Client: The target is a Bacteroidota protein containing a secretion system C-terminal sorting domain: MLHVFPNPANQYVVNAYKLDKEGELSIVSQDGRIVHTQIINPGQNQVVVRVNYLTSGIYVARMVEGKKVHSTKFTVK

The starting nanobody is: QVQLQESGGGLVQAGGSLRLSCAASGSISSNYLMTWYRQAPGKQREWVATMNSDGYKNYASSVEGRFTLSRDNAKNTVYLQMNSLKPEDTAVYYCNLNQGRGRYWGQGTQVTVSS

Co-folded model of the target and the binder:
């Protein structure tokens, strides 16, 4: 489970997630470039990522847990 | 292909400062992410801060305002300036380089903050 808000985002995006083990969250631009990455842990249910430096457009929040991949799109204004 | 070496760790009293360095050697792409993580004994590895190749920075809320990323491109080195250190900042600090196809880790540097 991976949900992101607000959508559209201006300053930050909250990535709400559920994990059973350590995972990796990435923010990926439309051209496939990874613009942010961090390890995320099951003890937390969400992480806040600043996006105010990103060019306006569509981005993908991608969460990897072992071989499981969850993705959701959001817009940066 | 890429090797990372952390340095600058040590023992410091609460309220003190340290500057960690992560020096990269080898084939560094123009599009990368340099990330600091930390891990205390018995705890999960915790994200600290990330700098992208354009110099934009993100910080964990627990360190924002106290820790500052910077870099020296001529030396392929990213720095983590740690001010107002607290005992809960005690951990082994690791740097990580992500450049698309390759992810690389340093061996870590110990930071110990005494009360």
């Amino acid at each position: 489970m991976l949900h992101v808000f607000p959508n559209p985002a201006n300053q930050y995006v909250v990535n709400a997630y559920k994990l059973d083990k350590e995972g990796e969250l990435s923010i990926v631009s439309q051209d496939g470039r990874i613009v942010h990455t961090q390890i995320i842990n099951p003890g937390q249910n969400q992480v806040v990522v600043r996006v105010n430096y990103l060019t306006s457009g569509i981005y993908v929040a991608r969460m990897v847990e072992g071989k499981k991949v969850h993705s959701t799109k959001f817009t940066v204004k | 292909q890429v090797q990372l070496q952390e340095s600058g760790g040590g023992l410091v009293q609460a309220g003190g400062s340290l500057r960690l360095s992560c020096a990269a050697s080898g084939s560094i792409s123009s599009n990368y992410l340099m990330t600091w993580y930390r891990q205390a004994p018995g705890k999960q590895r915790e994200w600290v801060a990330t700098m992208n190749s354009d110099g934009y920075k993100n910080y964990a809320s627990s360190v924002e305002g106290r820790f500052t990323l910077s870099r020296d491109n001529a030396k392929n080195t990213v720095y983590l300036q740690m001010n107002s250190l607290k005992p809960e900042d005690t951990a082994v600090y690791y740097c990580n380089l992500n450049q698309g196809r390759g992810r690389y880790w340093g061996q870590g540097t110990q930071v110990t903050v005494s009360s």

Where do they meet?

Consultant: All structures and binding effects here are predicted in silico, not measured. Numbering is sequential along each chain, not by an antibody scheme. The site centres on the target's strand from V35 to I39, flanked by E22, E24, R33, I34, N41, R50 and Y53. The binder's Y37 and T50 hydrogen-bond to that strand's backbone, its L33, W47 and W105 pack along it, and its R45 and R103 form salt bridges with the target's E22 and E24.

Client: What does N98D do in the binder's CDR3, where the asparagine only grazes the target's E24 and T37?

Consultant: The design is far inferior to the start by the score, with no reliable pose. Aspartate probably brings an unwelcome negative charge close to E24.

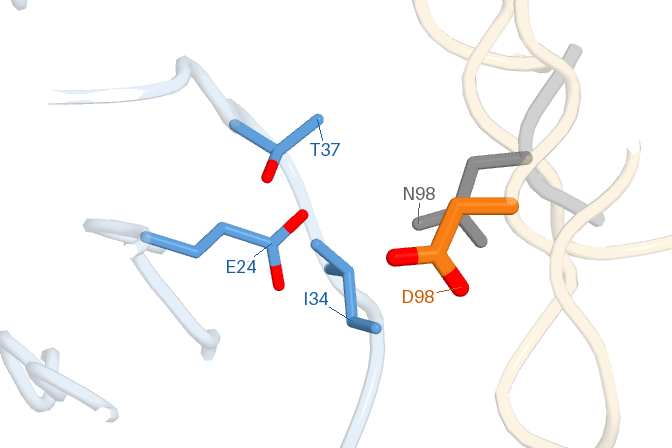
N98D near the target's E24, I34 and T37, with the old side chain gray, the new one orange and target residues blue. These views use one predicted model apiece and draw its polar contacts as dashes; the text follows the consensus of the predictions, so the two can differ.

Client: The binder's T50, in CDR2, hydrogen-bonds to the backbone of the target's T37. What about T50R?

Consultant: By the score it is far inferior, and no convincing complex emerges. Arginine likely cannot fit where a short hydroxyl-bearing side chain meets the strand.

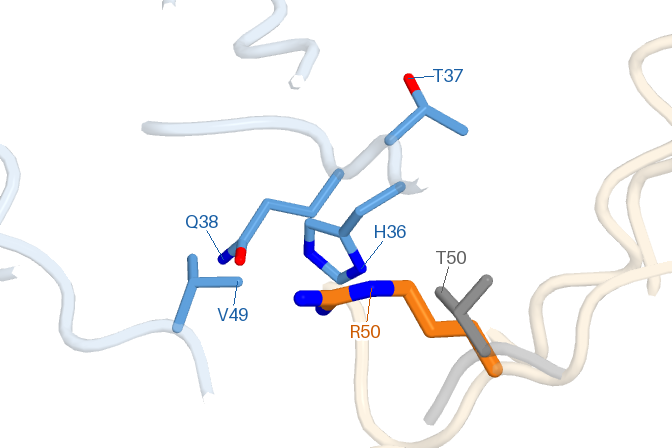
T50R laid onto the earlier design's pose, with the target's H36, T37, Q38 and V49.

Client: And K57A? That CDR2 lysine just brushes the target's R50.

Consultant: This design is superior by the score and becomes the running best. Alanine makes no lasting target contact, so the gain may come from removing a positive charge near R50.

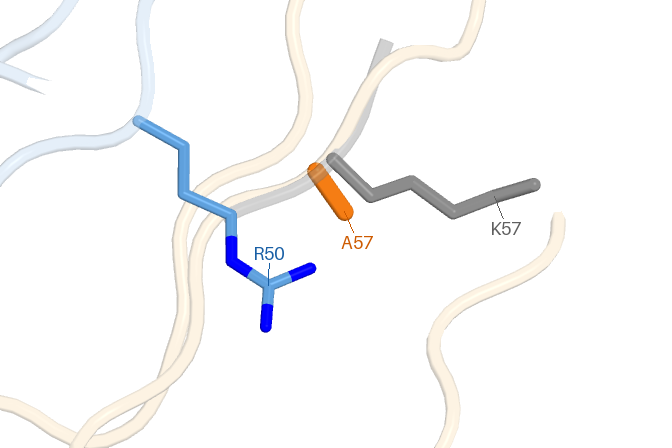
K57A beside the target's R50.

Client: With A57 in place, how does Y56L fare? The binder's tyrosine rests against the target's Y53.

Consultant: It is inferior to the running best. Leucine still meets Y53, but the binder's N31 loses its contact with the target's R33. An aromatic ring may support this arrangement better than a branched aliphatic chain.

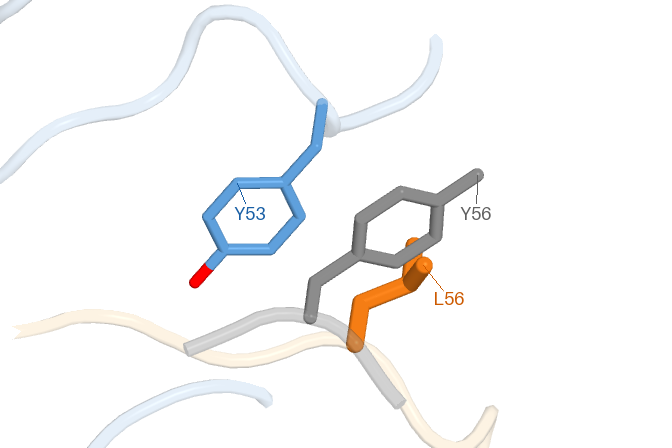
Y56L beside the target's Y53.

Client: The binder's N58 packs against the target's H36 and R50, hydrogen-bonding to the R50 backbone and to Y53. What happens with N58T?

Consultant: The score marks it as far inferior. Threonine only packs against Y53, probably being too short to reach the R50 backbone.

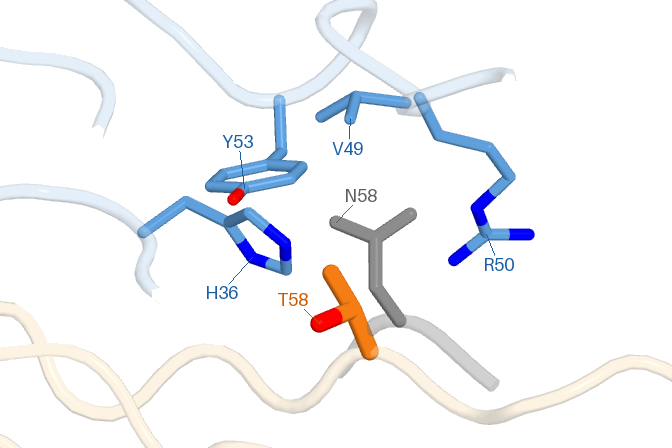
N58T among the target's H36, V49, R50 and Y53.

Client: What if that same asparagine becomes tyrosine, N58Y?

Consultant: That design is also far inferior, and its placement is uncertain. A rigid ring seems too bulky for the space between the target's H36 and R50.

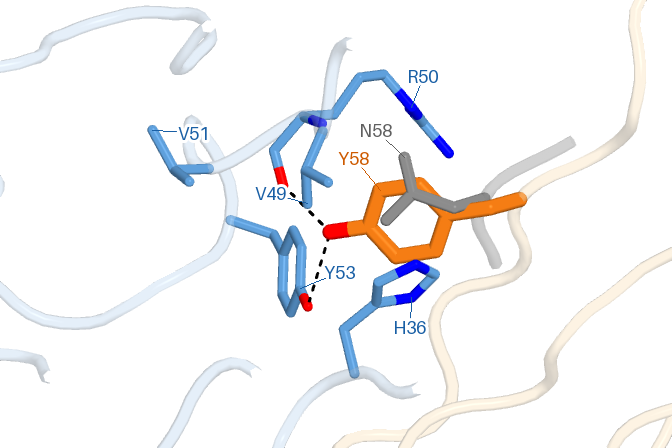
N58Y with the target's H36, V49, R50, V51 and Y53.

Client: And N58Q, replacing the same contacts?

Consultant: It is superior by the score, so Q58 joins A57 in the running best. Glutamine keeps the H36 and R50 packing and the backbone hydrogen bond, though not the bond to Y53. Its extra methylene may let the amide reach the backbone more comfortably.

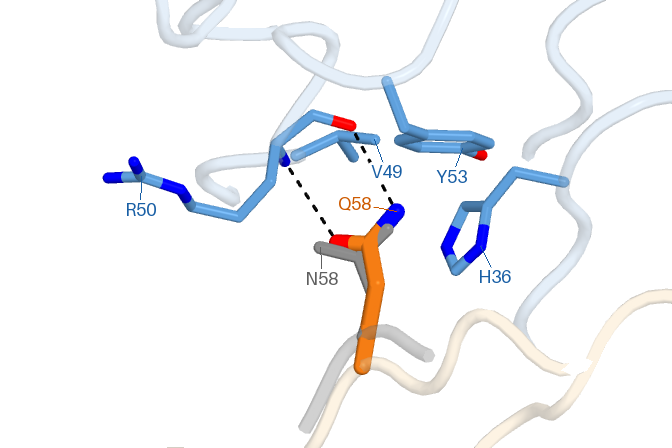
N58Q among the target's H36, V49, R50 and Y53.

Client: What does Q58R make of that glutamine's hold on the target's H36 and R50?

Consultant: The result is far inferior to the running best. Arginine hydrogen-bonds to H36 and packs against it and Y53, but leaves R50, while the binder's T50 loses its bond to the target's T37 backbone. Excess length and repulsion from R50 are plausible causes.

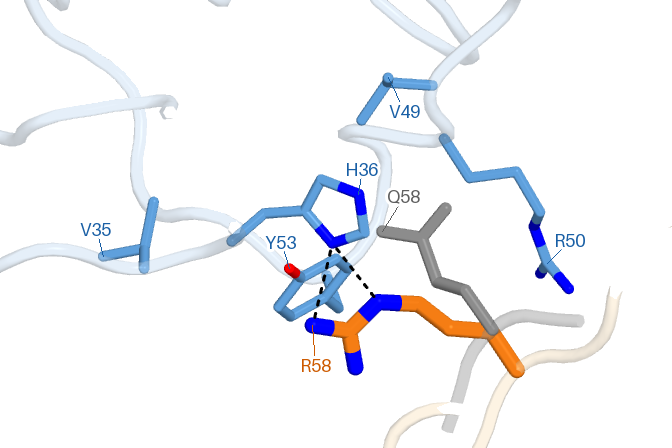
Q58R with the target's V35, H36, V49, R50 and Y53.

Client: The binder's Y56 now hydrogen-bonds to the target's N52 as well as packing against Y53. How does Y56L do in this background?

Consultant: Here it is far inferior by the score. Leucine keeps the Y53 contact but has no hydroxyl to offer N52, which may explain the larger penalty.

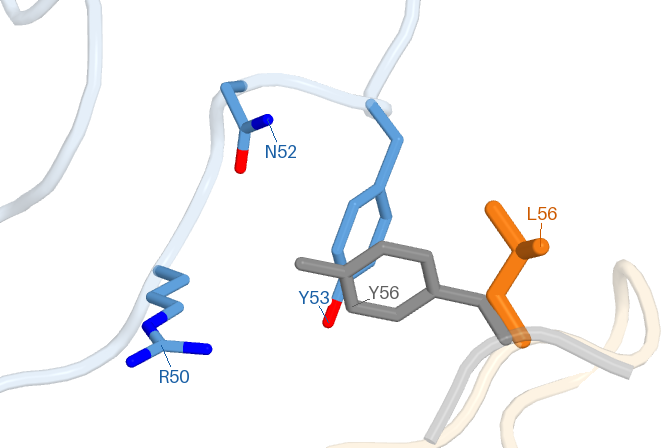
Y56L near the target's R50, N52 and Y53.

Client: And N98D on the running best, where the asparagine lightly touches the target's E24, I34 and T37?

Consultant: Again the design is far inferior. The binder shifts, and aspartate holds no stable target contact, consistent with repulsion from E24.

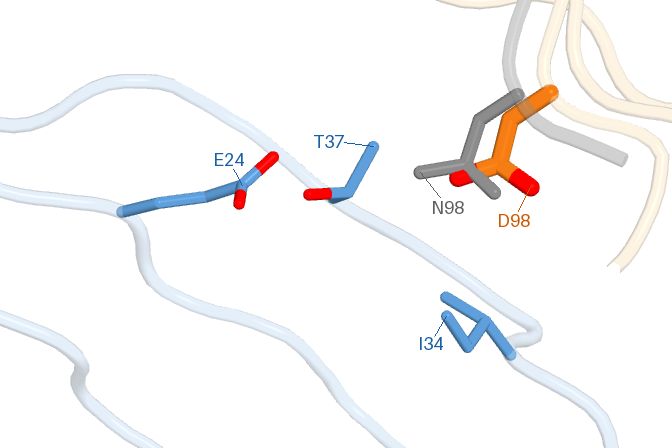
N98D near the target's E24, I34 and T37.

Client: The binder has its own N52, in CDR2, which skims the target's V35 and Y53. What comes of N52F?

Consultant: A far inferior design by the score, with no dependable pose. Light contact evidently need not mean there is room for a ring.

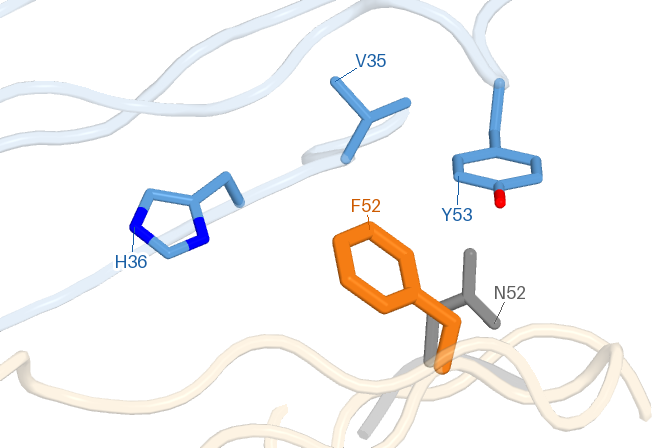
The binder's N52F with the target's V35, H36 and Y53.

Client: What about N52W at that same lightly touching position?

Consultant: Tryptophan is likewise far inferior and leaves the pose unresolved. Both aromatics may crowd the site, or the asparagine may help shape CDR2; the contacts cannot tell us which.

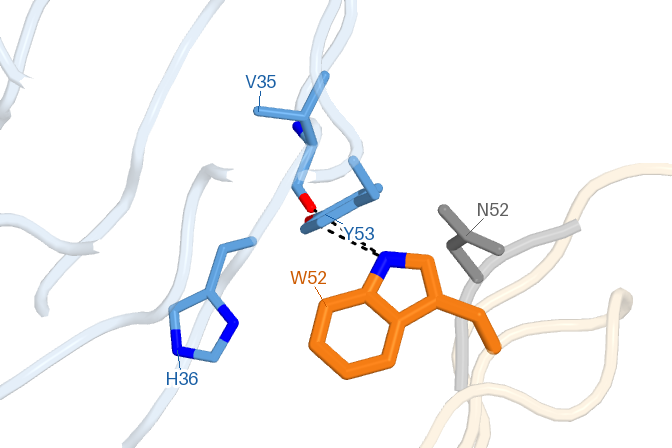
The binder's N52W with the target's V35, H36 and Y53.

Client: In CDR1, the binder's L33 lies along the target's I34, V35, H36 and T37. How is L33Q?

Consultant: Far inferior by the score, without a trustworthy complex. A polar amide is probably a poor replacement for leucine's close hydrophobic fit.

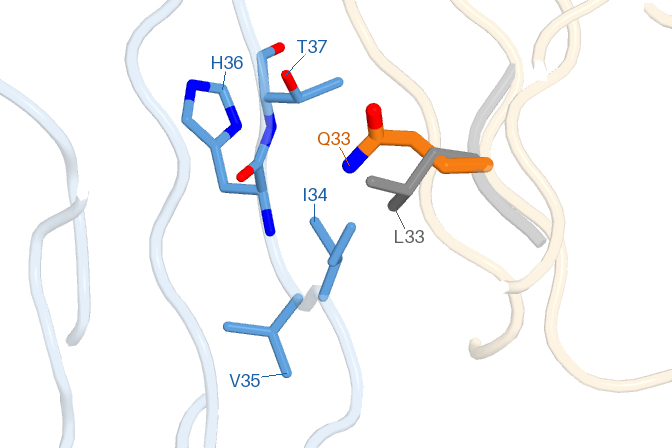
L33Q laid onto the earlier design's pose, with the target's I34, V35, H36 and T37.

Client: What does N98T do, given that asparagine's faint contact with the target's E24, I34 and T37?

Consultant: The score rates it superior, and T98 enters the running best. Threonine packs against T37. Its small, branched side chain likely fills the gap without putting a charge near E24.

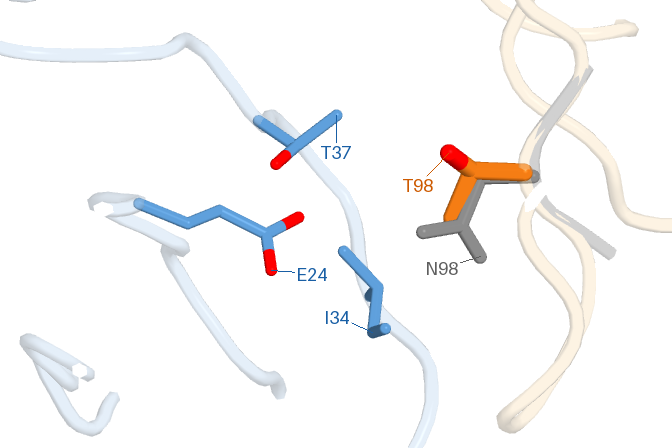
N98T near the target's E24, I34 and T37.

Client: And L33Y, with the binder's leucine still covering the target's I34 to T37?

Consultant: This design is far inferior and has no well-defined pose. Taken with the glutamine result, it suggests that the position needs a side chain both nonpolar and modest in size.

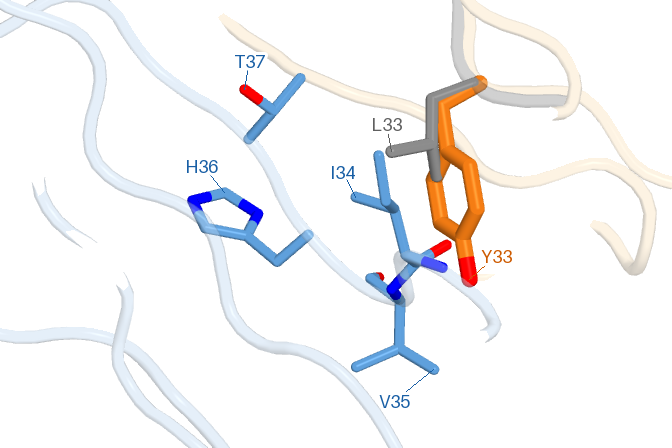
L33Y laid onto the earlier design's pose, with the target's I34, V35, H36 and T37.

Client: The binder's R101, in CDR3, has no persistent target contact. What does R101T change?

Consultant: The design is about level by the score, so the running best keeps R101. Threonine makes no lasting contact either, suggesting that this position lies outside the interface.

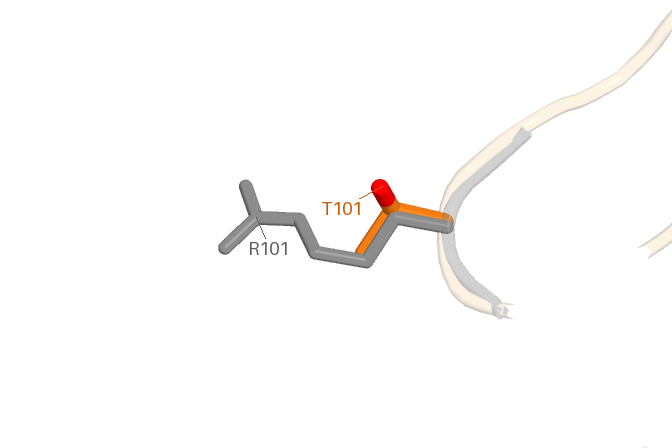
R101T, with no target residue close enough to be drawn.

Client: Which design is best overall?

Consultant: The one carrying K57A, N58Q and N98T. It is far superior to the start by the score, with a confidently predicted interface that also includes a salt bridge from the binder's E64 to the target's R50.

Its sequence is: QVQLQESGGGLVQAGGSLRLSCAASGSISSNYLMTWYRQAPGKQREWVATMNSDGYAQYASSVEGRFTLSRDNAKNTVYLQMNSLKPEDTAVYYCNLTQGRGRYWGQGTQVTVSS

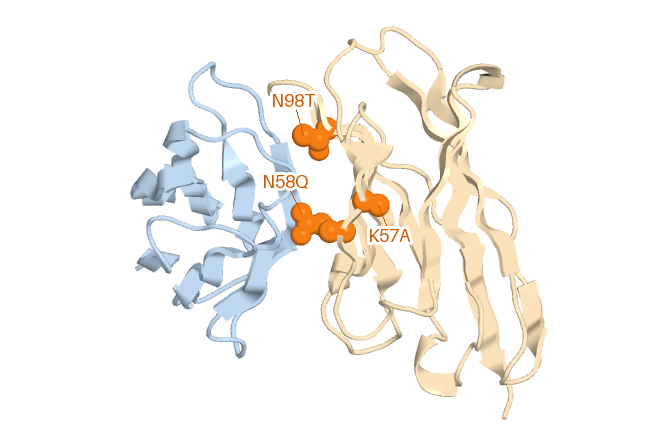
The final complex, with the target pale blue, the binder pale orange and the side chains that differ from the start as orange spheres.

Client: So what does this target want from a binder?

Consultant: The predictions favor close packing along the target's I34 to I39, with hydrogen bonds to its backbone. On the binder, that means leucine at 33, threonine at 50 and a small, neutral threonine at 98. Beside the strand, they favor tyrosine at 56 for the target's N52 and Y53, alanine over lysine at 57, and an amide at 58, preferably glutamine, to reach the target's R50 backbone.

The binder's Y37, W47 and W105 supply aromatic packing, and its R45, R103 and E64 pair with opposite charges, though no substitution tests these positions.

The predictions disfavor negative charge near the target's E24, positive charge near its R50, bulky side chains at binder positions 33, 50, 52 and 58, and replacements that give up the packing at 33 or the hydrogen bonds at 56 and 58.